Designing a minibinder against TsaE

The target is the tRNA threonylcarbamoyladenosine biosynthesis protein TsaE from Chromatiaceae, or possibly one domain of it: MTAPFVADCYLPNETAQLELGRALAPALIGRAGLIFLHGDLGAGKTTLVRGLLRGLGVTGTVRSPTYTLIEPYSIQLADKTTTWPLFHLDLYRLADPRELDELGWRDLRADGGLLLIEWPERGAPLLPAADVSLHLTITASARQLRASGQPSWAAVMAVMQCFSDPQKVQVN

The starting design is a 67-residue minibinder: QRSEEAEYIYEAIKAAVELLMKRPGQSKSRMEKAIEVLKKYFEADPEYGPEAQKLLNKLEKKLKESQ

A model of the two together, with the target as the first chain:
Amino acid sequence: MTAPFVADCYLPNETAQLELGRALAPALIGRAGLIFLHGDLGAGKTTLVRGLLRGLGVTGTVRSPTYTLIEPYSIQLADKTTTWPLFHLDLYRLADPRELDELGWRDLRADGGLLLIEWPERGAPLLPAADVSLHLTITASARQLRASGQPSWAAVMAVMQCFSDPQKVQVN
Amino acid sequence: QRSEEAEYIYEAIKAAVELLMKRPGQSKSRMEKAIEVLKKYFEADPEYGPEAQKLLNKLEKKLKESQ
Repeated sequence: MTAPFVADCYLPNETAQLELGRALAPALIGRAGLIFLHGDLGAGKTTLVRGLLRGLGVTGTVRSPTYTLIEPYSIQLADKTTTWPLFHLDLYRLADPRELDELGWRDLRADGGLLLIEWPERGAPLLPAADVSLHLTITASARQLRASGQPSWAAVMAVMQCFSDPQKVQVN
Repeated sequence: QRSEEAEYIYEAIKAAVELLMKRPGQSKSRMEKAIEVLKKYFEADPEYGPEAQKLLNKLEKKLKESQ
């Protein structure tokens, strides 16, 4: 596989969003990179992150770090002795993209971290292209999720294909 | 060669399938889609095929129970 992937799925309710997030955990665990989460206020970006963190074994309250911009997690890998850093960022309140450098995001990724970034457009043009971009669109009481990403991250596409519904109405 | 990506894909599909099988609803079309996806990636795979077949058997059994 040599081309970027694109995948879509329909998420009828919050439970489906949490389940998709949980199912994504094995596609992401142990990897370094940037995952962008796009979508309007209330689109479910944080709900997806909450599901993912649950799939990674995180317990307790998960809220978007709107005030601190970044929330770190130390995830235990399958060997139960190695930990892997994951960072949840929310850039909604970012005043100037240069503040991203003060967060040290480049070092966090270089050291093996996965960065989940809500509102990544607020960090443009300082943020590079994501390894995976997730776009949530509100459709009545449901959500449409579109993912695109680098070929080496095709496990994300595979998960989304399992959640696709052949009877779902396509957007023209 | 043997891709790290194949392991990621198998584990991710397995997790998705297990979550779908726990749903009480009558999502026959989703179970059929999950069967299609699992076959697409692993039906003839020498490393993951045997384990994927066990998962397929569970899915097909669940699909029959939902009729």

The site is mostly helical and largely nonpolar. The binder's first helix lies across target residues Ala23, Pro26, Ala27, Ala154 and Ala155, and both its first and second helices meet Ala158, Cys162 and Phe163. The target also presents charges here, at Glu19, Arg22 and Arg31.

All structures and changes in binding below are computed predictions, and none has been confirmed by measurement. Each mutant is built on, and compared with, the best design so far, called the template.

Mutant 1. With arginine in place of Tyr8, in the first helix, predicted binding is much stronger. Both side chains hydrogen-bond to the backbone of target Ile29 and rest against target Arg31, but the arginine gives up a contact with target Ala27 and brings two positive charges close together. Meanwhile, target Cys162 trades binder Ile13 for binder Lys33 as a partner. These contacts do not readily explain so large a gain. The mutant becomes the template.

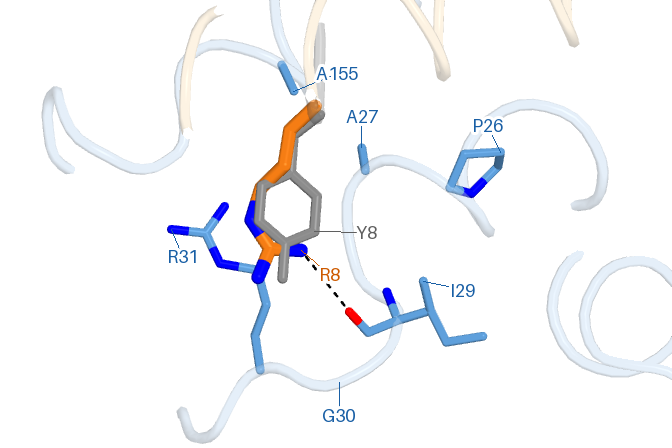
Arginine in place of Tyr8 near target Ala27, Ile29 and Arg31, with the old side chain gray, the new one orange and target residues blue. These views use one predicted model apiece and draw its polar contacts as dashes; some don't hold up in repeat predictions, and the text doesn't count them.

Mutant 2. With arginine in place of Glu5, computed affinity decreases relative to the template. The glutamate, early in the first helix, hydrogen-bonds to the backbone of target Ala154 and Ala155, whereas arginine only grazes target Thr2, Pro151 and Ser152. A carboxylate can accept hydrogen bonds from backbone amides and an arginine side chain cannot, so the edit probably removes an interaction and offers little in return. It is dropped.

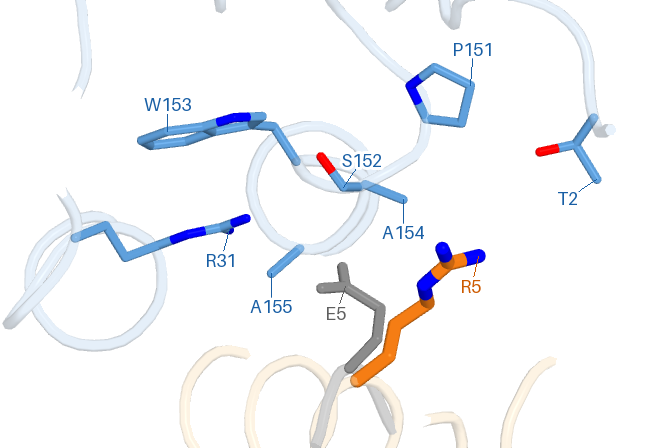
Arginine in place of Glu5, with target Pro151, Ser152, Ala154 and Ala155.

Mutant 3. Serine in place of Glu5, glutamate in place of Ile9, isoleucine in place of Arg30 and leucine in place of Ala34 are predicted to make the design bind far worse. The mutant cannot be placed reliably, so only the old contacts are informative. Besides the hydrogen bonds of Glu5, the edits put at risk Ile9 against target Ala154 and Ala155, Arg30 against target Tyr10 and Phe163, and Ala34 against target Cys162. No single edit can be blamed, and none is kept.

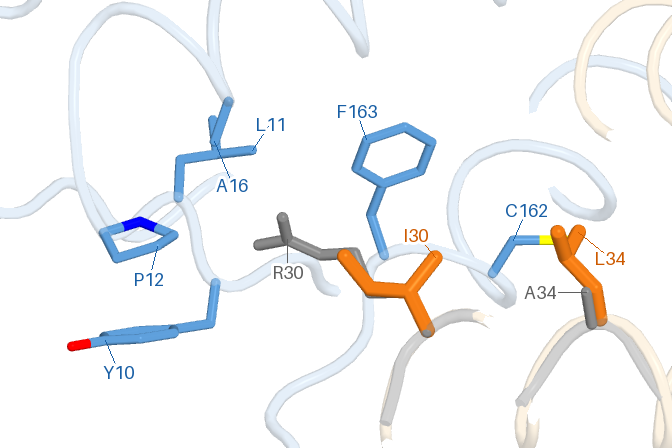
Isoleucine in place of Arg30 and leucine in place of Ala34, laid onto the earlier design's pose near target Tyr10, Cys162 and Phe163.

Mutant 4. Modelled binding with tyrosine in place of Leu19 is much weaker. This first-helix leucine sits against target Arg22 and Ala23, while the ring meets target Glu19 and Phe163 instead. Contacts shift along the helix: binder Ala15 moves from target Pro26 to Ala23, binder Glu11 and Ala16 pick up contacts, and binder Glu5 loses its hydrogen bonds. The bulky ring may be unseating the helix. The template keeps leucine.

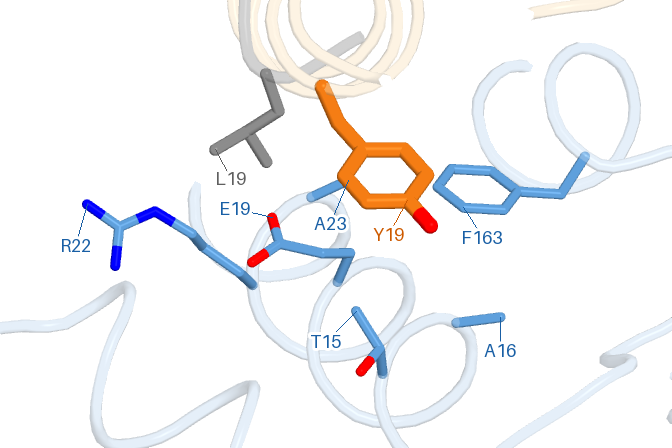
Tyrosine in place of Leu19, among target Glu19, Arg22, Ala23 and Phe163.

Mutant 5. With isoleucine in place of both Glu5 and Arg8, asparagine in place of Ile13 and leucine in place of Glu36, predicted affinity falls sharply. No dependable model of the complex emerges. Isoleucine side chains cannot make the hydrogen bonds of Glu5 and Arg8, and asparagine puts a polar group where Ile13 covers target Ala158. Binder Glu36 hardly reaches the target. Several losses may add up, and all four edits are discarded.

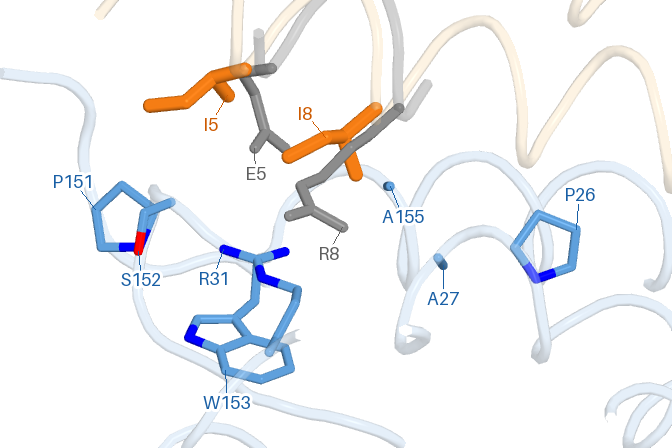
Isoleucine in place of Arg8 and of Glu5, overlaid on the earlier design's pose beside target Ala27, Arg31, Ser152 and Ala155.

Mutant 6. Leucine in place of Tyr41 is expected to make the design bind much worse. The tyrosine, in the second helix, lies against target Ala158, which the shorter leucine scarcely reaches. Binder Glu5 and Arg30 also lose their hydrogen bonds to the target backbone. A large side chain seems necessary to span the gap to this small alanine, so the template retains Tyr41.

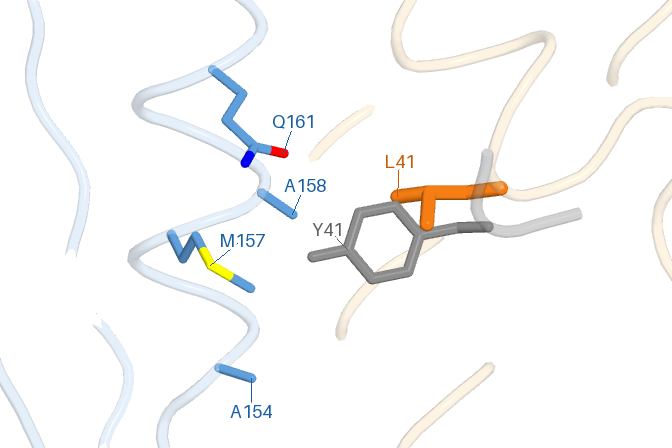
Leucine in place of Tyr41, facing target Met157, Ala158 and Gln161.

Mutant 7. With tryptophan in place of Leu19, computed binding is far weaker. Like tyrosine, tryptophan leaves target Arg22 and Ala23 for target Glu19 and Phe163. Binder Ile13 and Ala16 gain contact with target Cys162, while binder Lys33 loses it. Two aromatic residues now behave alike, which suggests that this spot suits a compact aliphatic side chain. The template is unchanged.

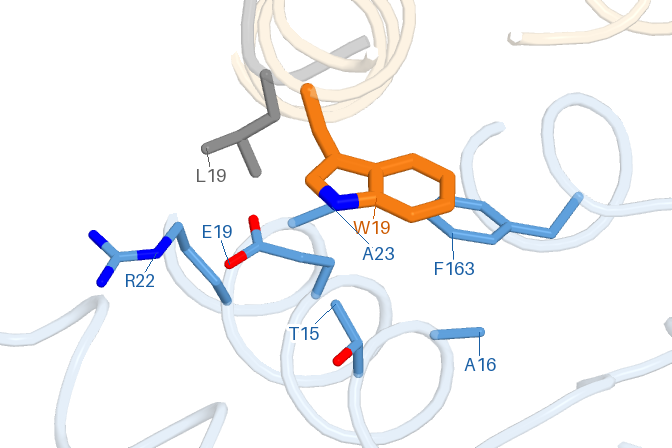
Tryptophan in place of Leu19, with target Glu19, Arg22, Ala23 and Phe163.

Mutant 8. With valine in place of Arg8, phenylalanine in place of Ile9, threonine in place of Glu11 and alanine in place of Val37, modelled affinity drops steeply. The pose is too uncertain to show new contacts. Valine cannot reproduce the arginine's hydrogen bond, phenylalanine may crowd target Ala154 and Ala155, and alanine offers less surface to target Gln161 and Cys162. Binder Glu11 only brushes target Pro26. The effects cannot be separated, and the mutant is set aside.

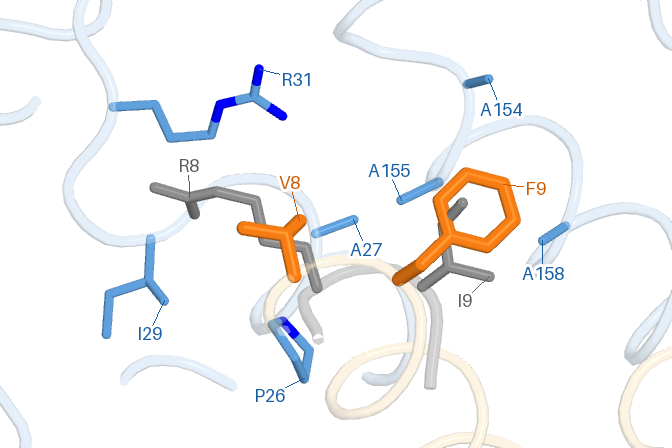
Valine in place of Arg8 and phenylalanine in place of Ile9, near target Ile29, Arg31, Ala154 and Ala155.

Mutant 9. Asparagine in place of Lys33 is predicted to make the design bind better. The lysine, in the second helix, simply leans on target Cys162. Asparagine keeps that contact and adds hydrogen bonds to the backbone of target Cys162 and Ser164, where a helix gives way to a loop. Its short amide can both donate and accept, which probably suits such exposed backbone. Binder Leu19 gains contact with target Glu19, and binder Glu5 loses its hydrogen bonds, so those appear dispensable here. This is the new template.

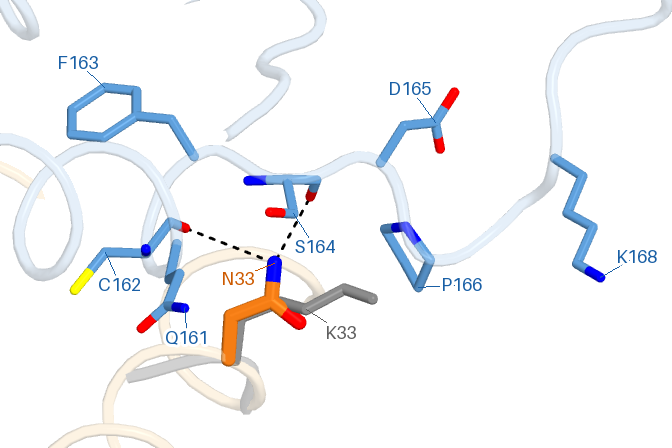
Asparagine in place of Lys33, beside target Cys162, Phe163 and Ser164.

Mutant 10. With glycine in place of Arg8, valine in place of Glu11, glutamine in place of Arg30 and leucine in place of Asn33, expected binding is much weaker. Glycine loses the bond to target Ile29 and nearly all packing, while glutamine withdraws from target Pro12 and Phe163. Leucine touches target Ser164 and Pro166 without the asparagine's hydrogen bonds, and position 11 stays marginal. Losing several anchors together is the likely cause. No edit is retained.

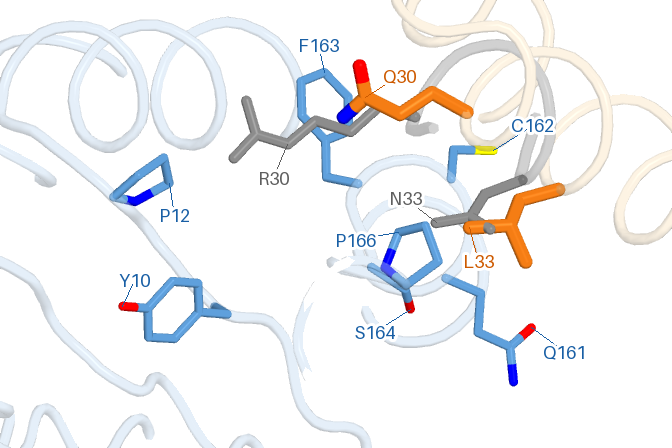
Leucine in place of Asn33 and glutamine in place of Arg30, with target Pro12, Cys162, Phe163, Ser164 and Pro166.

Mutant 11. With glutamate in place of Arg23, predicted affinity decreases. From the loop between the binder's helices, the arginine forms a salt bridge with target Glu19 and touches target Thr15. Glutamate loses both and sets a negative charge beside that same Glu19, presumably turning attraction into repulsion. Arg23 stays.

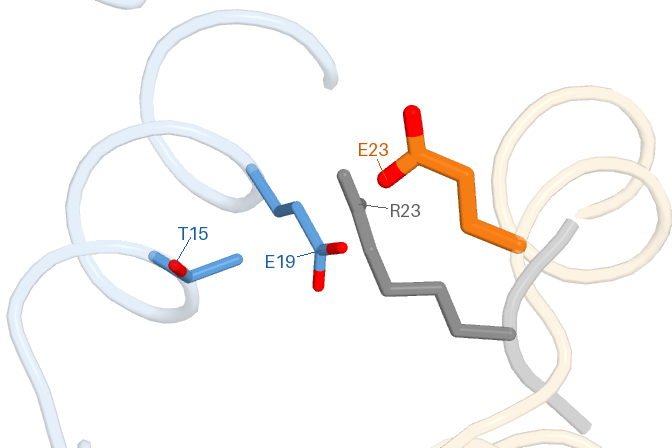
Glutamate in place of Arg23, next to target Thr15 and Glu19.

Mutant 12. Serine in place of Ala15, isoleucine in place of Leu19, tyrosine in place of Ser29 and threonine in place of Ala34 are computed to make the design bind better. Positions 15, 19 and 34 keep their partners. At position 29, in the second helix, serine touches only target Pro166, while tyrosine also reaches target Phe163 and Tyr10 and hydrogen-bonds to the latter's backbone. Binder Arg30 gains a salt bridge with target Glu19, though binder Arg23 leaves target Thr15. The new contacts plausibly help, but no edit is tested alone. All four enter the template.

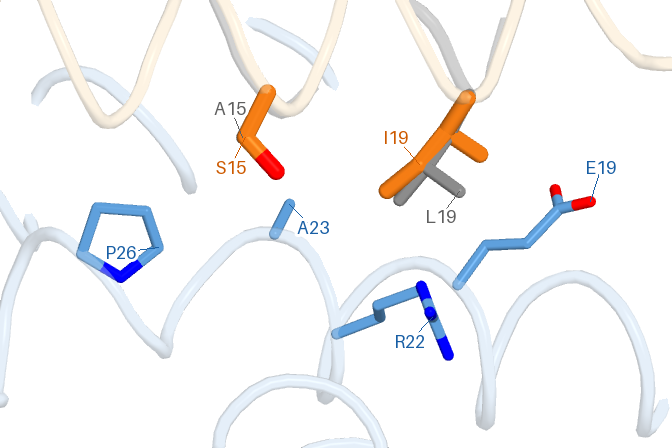
Isoleucine in place of Leu19 and serine in place of Ala15, with target Glu19, Arg22, Ala23 and Pro26.

Mutant 13. Modelled binding with phenylalanine in place of Leu20 is weaker. This first-helix leucine has no lasting contact with the target, and the ring does reach target Cys162 and Phe163. However, binder Tyr29 loses its hold on target Tyr10, and binder Ile9 leaves target Ala154. The added bulk seems to disturb more useful contacts than it creates, and the edit is dropped.

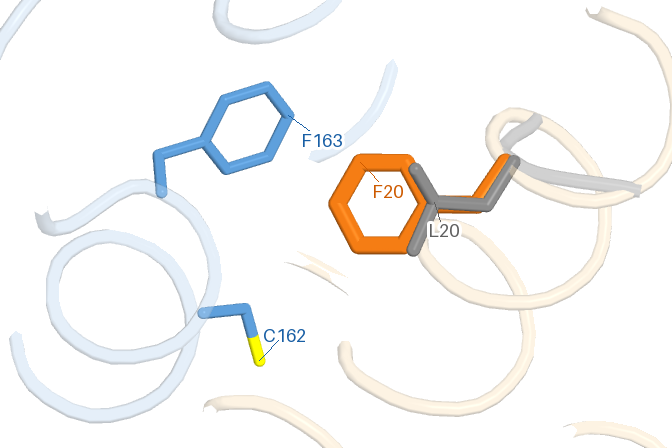
Phenylalanine in place of Leu20, beside target Cys162 and Phe163.

Mutant 14. With valine in place of binder Ala16, computed affinity is roughly maintained. The first-helix alanine only skims target Ala23 and Cys162, and valine settles more fully against the cysteine. There appears to be room for a slightly larger side chain but little to gain, and the template keeps alanine.

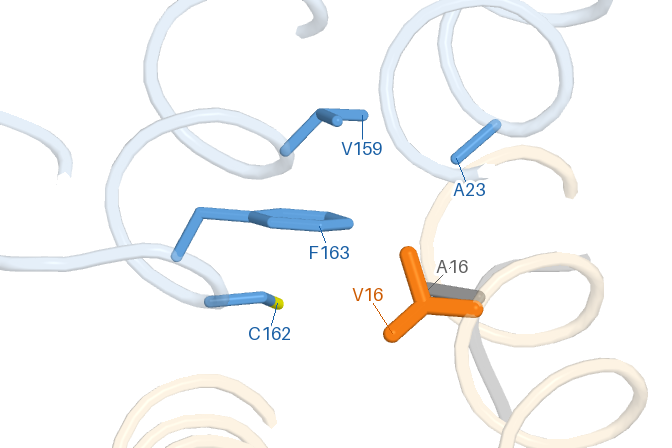
Valine in place of binder Ala16, among target Ala23, Val159, Cys162 and Phe163.

Mutant 15. Tyrosine in place of Arg23, isoleucine in place of Arg30, serine in place of Lys40 and glutamate in place of Tyr41 are predicted to make the design bind far worse. Both salt bridges to target Glu19 vanish, although the isoleucine lies against target Cys162 and Phe163. Position 41 loses target Ala158, and position 40 loses contacts that were already faint. This agrees with mutants 6 and 11, without showing each edit's share. The template stands.

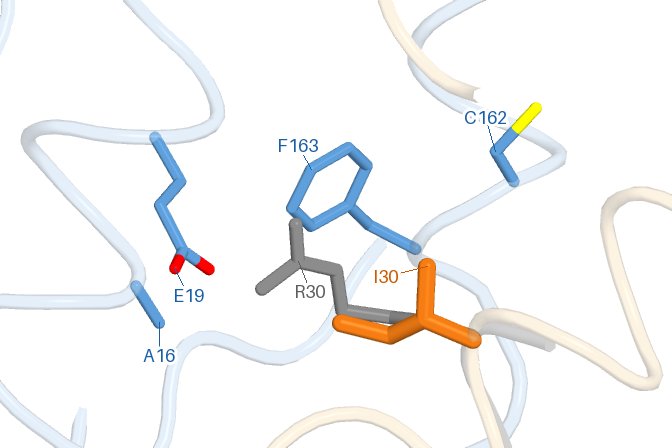
Isoleucine in place of Arg30, near target Glu19, Cys162 and Phe163.

Mutant 16. With threonine in place of Ile9, predicted binding is about the same. The isoleucine covers target Ala154 and Ala155, and the smaller threonine only Ala155. Binder Glu5 gains a salt bridge with target Arg31, which may offset the lost packing. The edit is not carried forward.

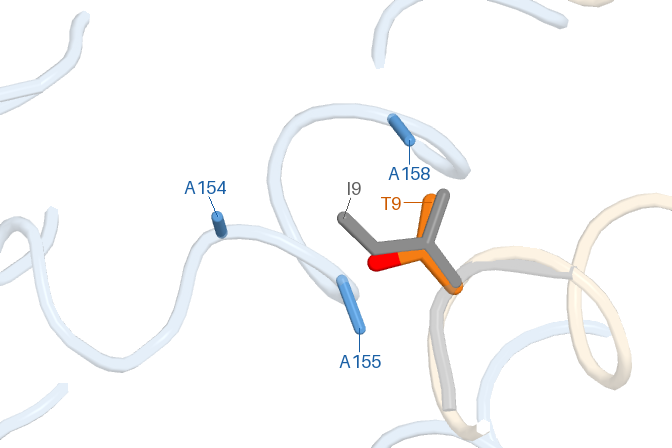
Threonine in place of Ile9, with target Ala154, Ala155 and Ala158.

The best design is mutant 12, which is predicted to bind far better than the start and has a confidently modelled interface. It carries Arg8, Ser15, Ile19, Tyr29, Asn33 and Thr34: QRSEEAERIYEAIKSAVEILMKRPGQSKYRMENTIEVLKKYFEADPEYGPEAQKLLNKLEKKLKESQ

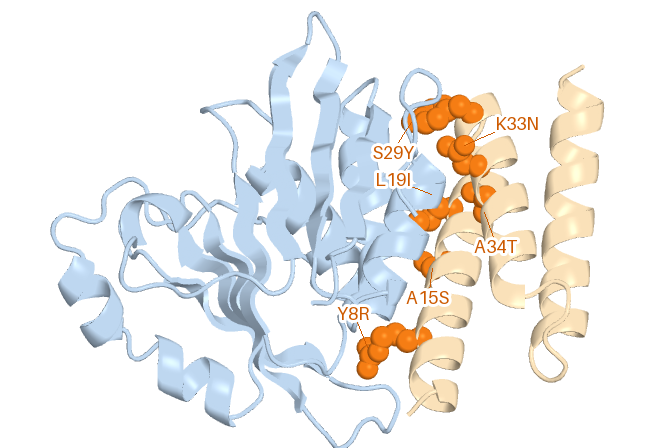
The whole final complex, with the target pale blue, the binder pale orange and side chains that differ from the start as orange spheres.

Along the binder's first helix, the predictions favor arginine at position 8, bonded to the backbone of target Ile29, and small or aliphatic side chains at 9, 12, 13 and 15 over the target's alanines and Pro26. Threonine is tolerated at 9 and valine at 16. Position 19 suits leucine or isoleucine against target Arg22 and Ala23.

In the loop and second helix, they favor arginines at 23 and 30 facing target Glu19, asparagine at 33 bonded to the target backbone, and tyrosine at 41 reaching target Ala158. Binder Tyr29, Thr34 and Val37 complete the interface, though their separate contributions are untested. They disfavor aromatic rings at binder positions 19 and 20, arginine at 5, a negative charge at 23, shortening Tyr41 to leucine, and removing several anchoring contacts at once.